User: What surface does the nanobody cover on this bacterial VOC domain-containing protein?

Target: MVPQTQGIAFNLDADAFITFGRSLPGAIRDPSGQPLELHHIVDFDLCWAFNLTDPWGNHYELNCYEYERIRRELVEARNVEPQRYWPRGD

Starting nanobody: DVQLVESGGGLVQPGGSLRLSCAASGDVSGNQPMGWYRQAPGKQRELVATIMQAGGTAYADSVKGRFTISRDNAKNTVYLQMNSLRPEDTAVYYCNAFVWSGGGLYKNYWGQGTLVTVSS

Here is the predicted structure of the unmutated complex.
């Protein structure tokens, strides 16, 4: 059986998630030195998430299921255009 | 590169059941977010069900209680169990995967689709 998780998911409450988002860009960088930025936030329709990779290649997901709080207090408040995992058809 | 292959579509009478499968291969982690979408003739593609990296799920209101999404991470395969099928469920069903592509960026991959027809 192949080991499967290349990443770890953390469910954060809204206060922690907002604090994290407001701190970006921070010290978190991937192996190429690219920072995680607020506009990298992902709208998964049921929650908000940041998917990040540390300098050693470990993958993490930080998510928050308090959808409306994050939408109002982080995304709209900072005028962020999030990534959607499902692009709207045009 | 990532490939998605759907199977399990077909013709079924109202009230019947079908199980769709979507096998992912290529540059995948095995726990990437995946989902099912459908497109009926003359309509836009719409979300049916999604399953997240940590197992959270979401469903369109029109299928709640009738459809169930699940995943076998060891096989890189996501399933859609469709029960109590109705004529309005007739559509081509597409599998989607949301795969990390570097930095904070992600890319959507789509399968070719599998046709489900619900008719007497």
């Amino acid at each position: 059986m192949v080991p499967q998780t290349q990443g770890i998911a953390f469910n954060l409450d809204a206060d922690a998630f907002i604090t994290f988002g407001r701190s970006l860009p921070g010290a978190i960088r991937d192996p190429s030195g690219q920072p995680l930025e607020l506009h990298h936030i992902v709208d998964f329709d049921l929650c908000w998430a940041f998917n990040l990779t540390d300098p050693w290649g470990n993958h993490y997901e930080l998510n928050c299921y308090e959808y409306e709080r994050i939408r109002r207090e982080l995304v709209e408040a900072r005028n962020v255009e999030p990534q959607r995992y499902w692009p709207r058809g045009d | 590169d990532v490939q998605l292959v759907e199977s399990g579509g077909g013709l079924v009478q109202p009230g019947g059941s079908l199980r769709l499968s979507c096998a992912a291969s290529g540059d995948v982690s095995g726990n990437q977010p995946m989902g099912w979408y459908r497109q009926a003739p003359g309509k836009q593609r719409e979300l049916v069900a999604t399953i997240m990296q940590a197992g959270g799920t979401a469903y369109a209101d029109s299928v709640k209680g009738r459809f169930t999404i699940s995943r076998d991470n060891a096989k890189n395969t996501v399933y859609l169990q469709m029960n109590s099928l109705r004529p309005e469920d007739t559509a081509v069903y597409y599998c989607n995967a949301f795969v990390w592509s570097g930095g904070g960026l992600y890319k959507n991959y789509w399968g070719q689709g599998t046709l489900v027809t619900v008719s007497s």

Advisor: The site spans several strands, neighbouring loops and a little helix. All structures and binding effects here are computed, not measured in a laboratory. Swaps are in the binder, and each chain is numbered sequentially, without an antibody scheme.

User: Will G103→I + Y106→L, in CDR3, strengthen binding?

Advisor: No, predicted binding weakens. Neither design docks convincingly, so contacts cannot say why. The start remains the incumbent.

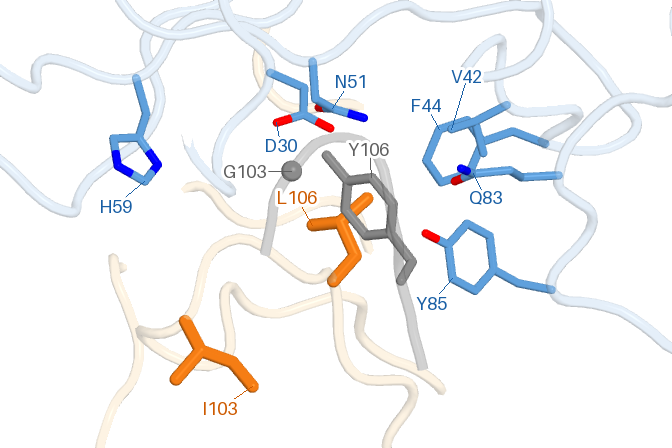
G103→I + Y106→L near target V42, N51 and Q83, with old side chains gray, new ones orange and target residues blue. Dashes in these pictures mark polar contacts in a single prediction; the text goes by what most predictions agree on, which may be fewer bonds.

User: Does S29→P in CDR1 + G103→Y favour binding or disfavour it?

Advisor: The prediction disfavours it. There is still no reliable placement to interpret, and the pair is dropped.

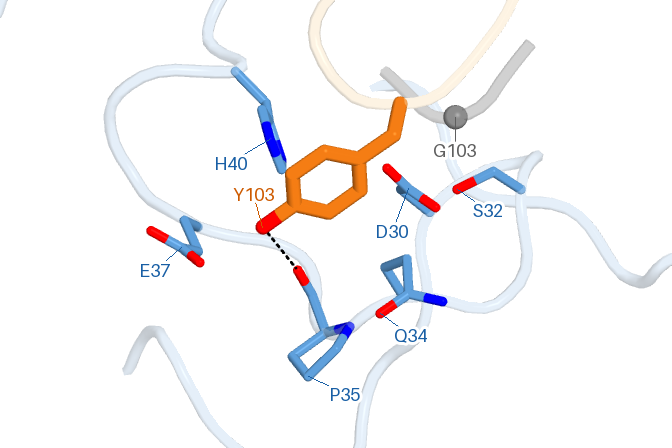
G103→Y near target D30, Q34 and H40.

User: What happens with P33→A in CDR1 + G103→Y?

Advisor: Binding probably improves, making this the incumbent. A defined pose appears, with binder A33 against target F44. Binder Y103 nestles among target R29, D30, Q34, P35, L36, H40 and L52, and hydrogen-bonds to Q34 and the T53 backbone. Tyrosine offers a ring and hydroxyl that glycine lacks, though it did not suffice alongside S29→P.

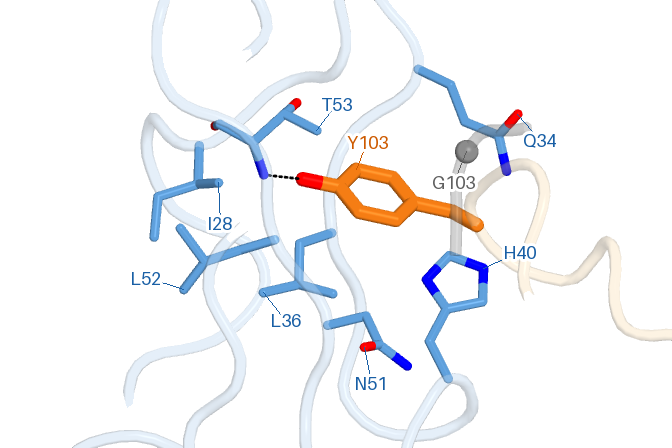
G103→Y near target Q34, L36, H40 and T53.

User: Is S29→Q + A54→I expected to keep, gain or lose binding?

Advisor: It likely loses a great deal, so the incumbent stays. Binder S29 has no stable contact, and A54 in CDR2 grazes target A9. Branched isoleucine may crowd that spot, but the variant has no dependable pose to confirm it.

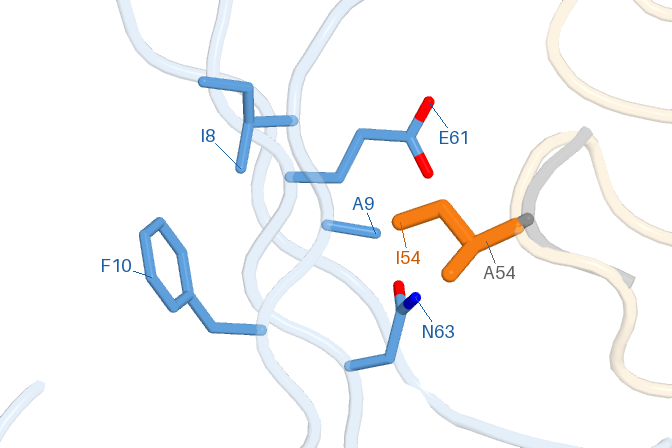
A54→I overlaid on the incumbent's pose, near target A9, E61 and N63.

User: Will F98→L + Y103→K, in CDR3, tighten the interaction?

Advisor: No, modelled binding is weaker, and the variant is discarded. Binder F98 rests on target V42, F44 and Y85, while Y103 fills its own niche. With both rings gone the pose becomes uncertain, suggesting that at least one matters.

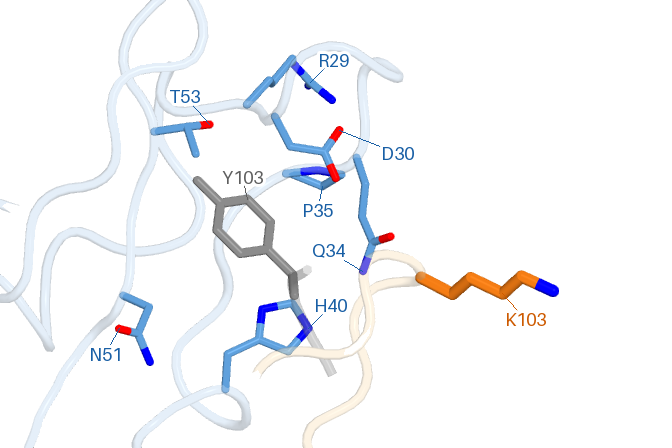
Y103→K overlaid on the incumbent's pose, near target D30, Q34 and H40.

User: Does G35→R in CDR1 + A58→K in CDR2 help or hinder?

Advisor: It is predicted to help, and becomes the incumbent. Binder R35 reaches target Y85, where glycine made no lasting contact. K58 keeps alanine's contact with target L46 and adds a salt bridge to D45. Either long side chain may outweigh binder T50 losing touch with L46.

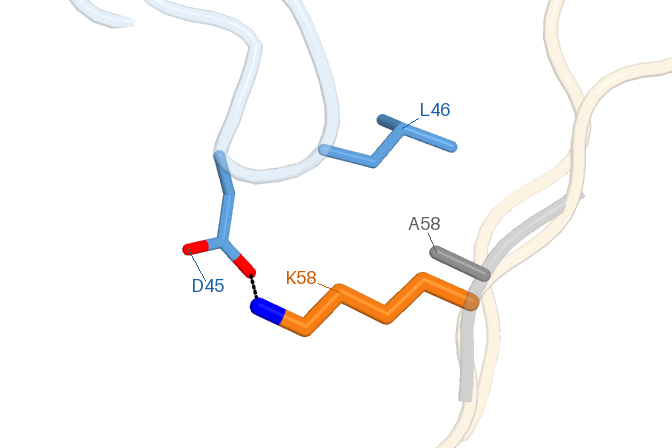
A58→K beside target D45 and L46.

User: What becomes of binding with M52→I + A54→S + G104→R?

Advisor: It probably deteriorates sharply, so the incumbent stands. In CDR2, I52 loses methionine's contact with target C47, and S54 hydrogen-bonds to target Y65. In CDR3, R104 presses on target D30, L36 and H40, which glycine left largely free. The pose shifts and binder Y103 leaves target Q34 and P35, perhaps displaced by arginine.

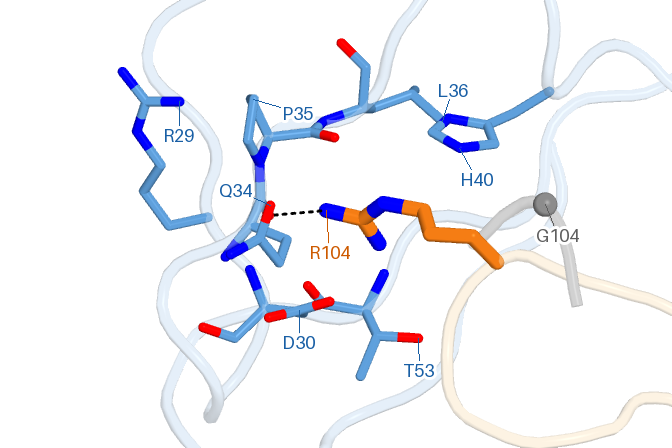
G104→R, with the old binder overlaid on the new pose, near target D30, L36 and H40.

User: Should G56→L + N108→D keep, gain or lose binding?

Advisor: A heavy loss is expected, and neither swap is kept. Binder G56 in CDR2 skims target L46 and Y65, and N108 in CDR3 skims Y85. No trustworthy pose remains, so added bulk and added charge are both suspects.

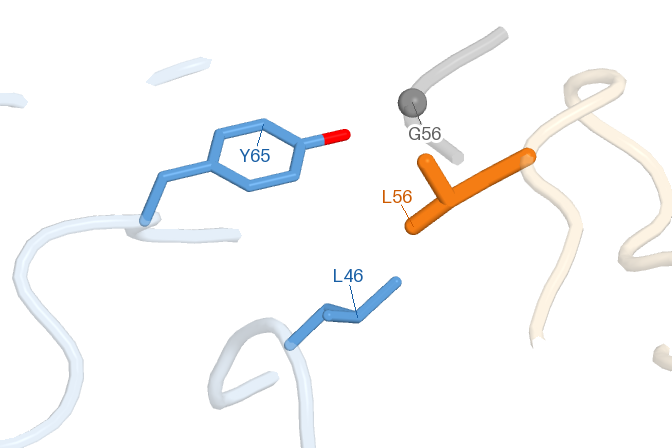
G56→L near target L46 and Y65.

User: Will G30→F + Q32→T + Q53→F let the binder engage more strongly?

Advisor: Yes, in the prediction, giving a new incumbent. In CDR1, F30 finds target H59, which glycine did not hold, while T32 keeps target F44 but gives up N51. In CDR2, F53 lies against target G7, which glutamine only brushed. Binder N96 also gains a hydrogen bond to target Y85, while F98 loses V42. The added rings plausibly help, though neither is tested alone.

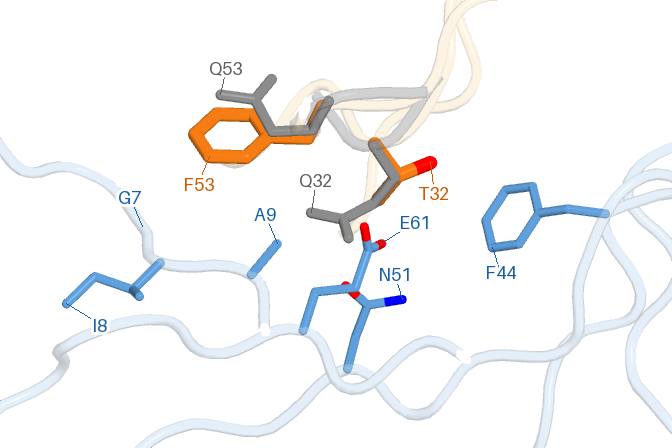
Q32→T + Q53→F near target G7, F44 and N51.

User: Does A33→S + A54→S favour binding?

Advisor: The model strongly disfavours it, leaving the incumbent in place. The binder's alanines sit against target F44 and near A9, and with serines the pose is unresolved. Burying hydroxyls can be costly, but the contacts establish no cause.

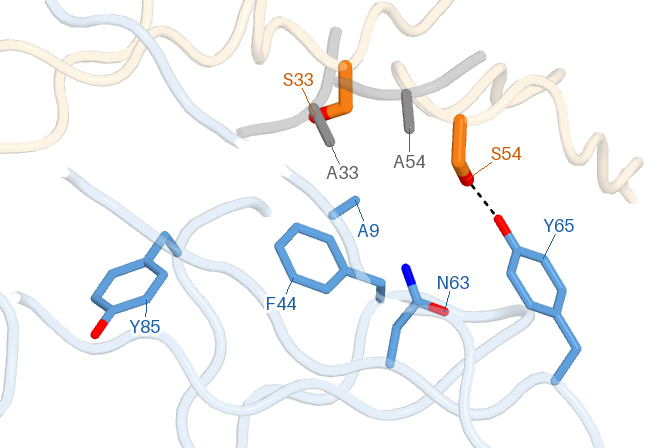
A33→S + A54→S near target A9, F44 and N63.

User: What happens when the binder carries N31→I + M52→I + A54→S?

Advisor: Binding probably improves, and the variant takes over. Binder position 31 in CDR1 still makes no stable contact, and I52 holds target F44 and L46 without C47. Binder S54 now hydrogen-bonds to target E61 and N63, partners alanine's methyl cannot satisfy, and F53 reaches E61 too. The CDR2 pair also accompanied G104→R, so its value seems to depend on context.

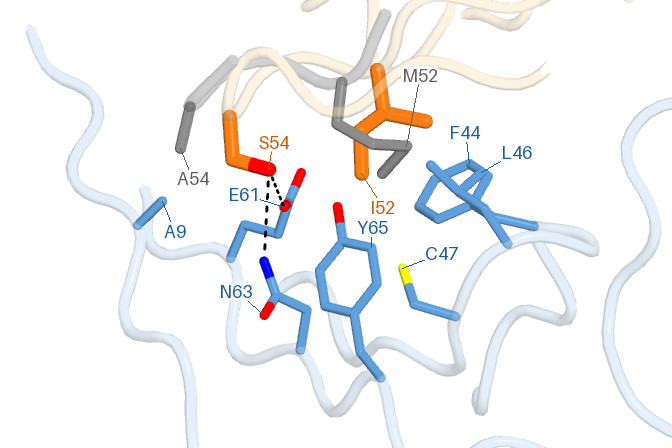
M52→I + A54→S near target F44, L46, E61 and N63.

User: Is F53→S + S54→A likely to keep, gain or lose binding?

Advisor: Likely to lose, so the incumbent holds. Binder S53 hydrogen-bonds to target E61 but forfeits the ring's packing on G7 and I8, while A54 cannot maintain the bonds to E61 and N63. The new bond apparently does not compensate.

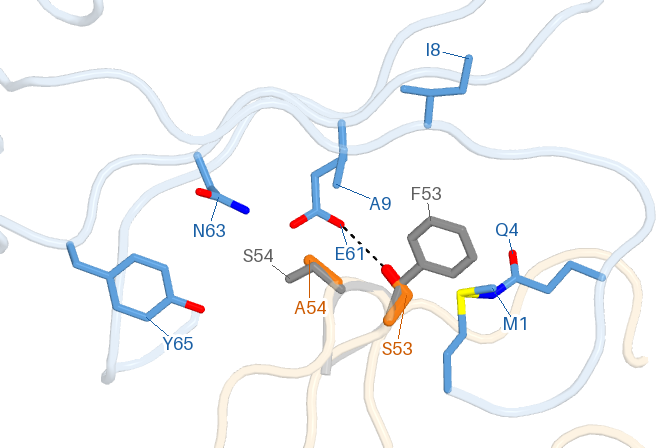
F53→S + S54→A near target I8, E61 and N63.

User: Will F30→Y + G104→F make binding stronger?

Advisor: No, it is computed to weaken, and both swaps are dropped. Binder Y30 trades packing on target H59 for a hydrogen bond to the G57 backbone. Binder F104 covers target R29, D30, L36 and H40, and Y103 again loses Q34 and P35. As with arginine, bulk at 104 seems to compete with its neighbour.

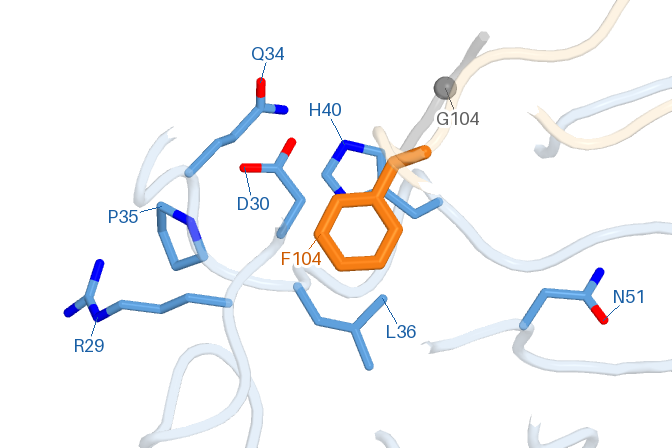
G104→F near target R29, D30, L36 and H40.

User: Does A33→S + K107→L favour or disfavour binding?

Advisor: The prediction favours it, so this becomes the incumbent. Binder S33 touches target F44 more lightly than alanine, and position 107 in CDR3 has no persistent contact either way. Target W86 leaves binder Y37 to meet F98 and N108, which also hydrogen-bonds to its backbone. The benefit may be indirect, and serine at 33 is evidently tolerated here.

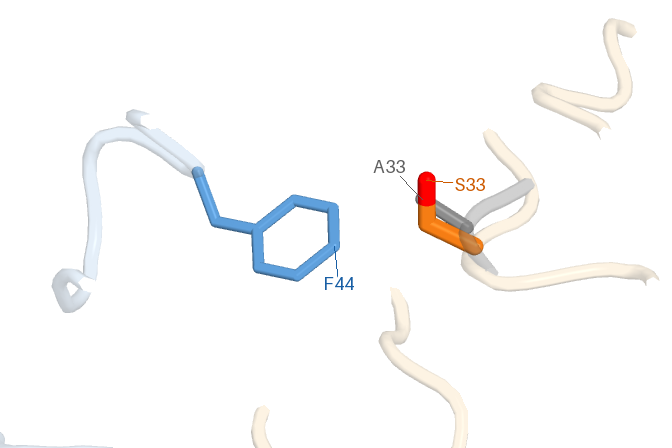
A33→S beside target F44.

User: How does binding respond to R35→Y + F53→K?

Advisor: It probably deteriorates greatly, and the incumbent stays. The swaps remove binder R35 from target Y85 and the F53 ring from G7, I8 and E61. Lysine might pair with E61, but no credible pose emerges to show it.

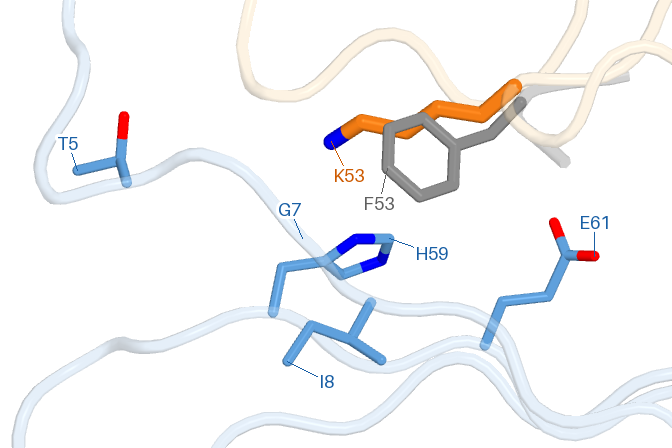
F53→K overlaid on the incumbent's pose, near target G7, I8 and E61.

User: Would R35→E + I52→T + F98→A keep, gain or lose binding?

Advisor: A large loss is likely, so it is set aside. Binder R35 meets target Y85, I52 meets F44 and L46, and F98 meets F44, R84, Y85 and W86. Reversing a charge while shrinking hydrophobic side chains plausibly undermines this patch, and the binder no longer settles clearly.

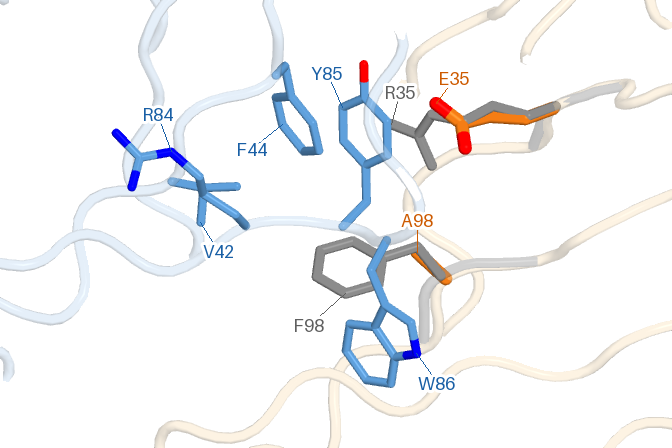
F98→A + R35→E overlaid on the incumbent's pose, near target F44, Y85 and W86.

User: Which design is best overall, and what does this target want?

Advisor: The incumbent formed by A33→S + K107→L is best. It is predicted to bind far better than the start, with a confidently modelled interface.

Final nanobody: DVQLVESGGGLVQPGGSLRLSCAASGDVSFITSMRWYRQAPGKQRELVATIIFSGGTKYADSVKGRFTISRDNAKNTVYLQMNSLRPEDTAVYYCNAFVWSGYGLYLNYWGQGTLVTVSS

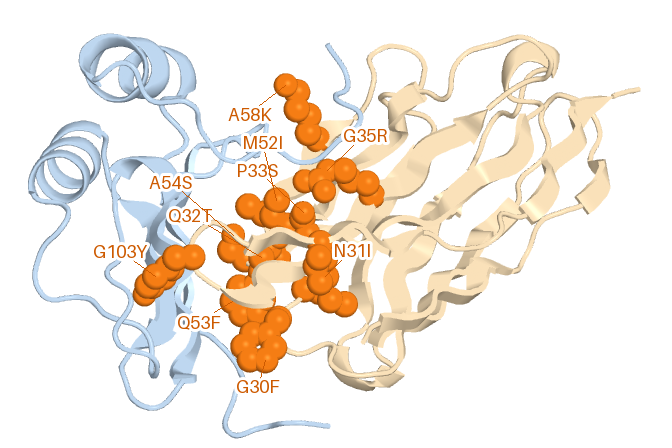
The final complex, with the target pale blue, the binder pale orange and side chains differing from the start as orange spheres.

The predictions favour aromatic binder residues at 103, among target R29 to H40, at 98, against F44, Y85 and W86, and at 53, over G7 and I8. They also favour hydrophobic I52 on target F44 and L46, long R35 on Y85, positive K58 beside D45 and, in the right context, small polar S54 facing E61 and N63. Binder W100, Y106 and N108 extend the interface, as do framework Y37, L47 and W110.

They argue against removing the rings at 53, 98 and 103, or adding bulk at 104 and possibly 54 and 56. Because the swaps come in combinations, each of these preferences remains an inference.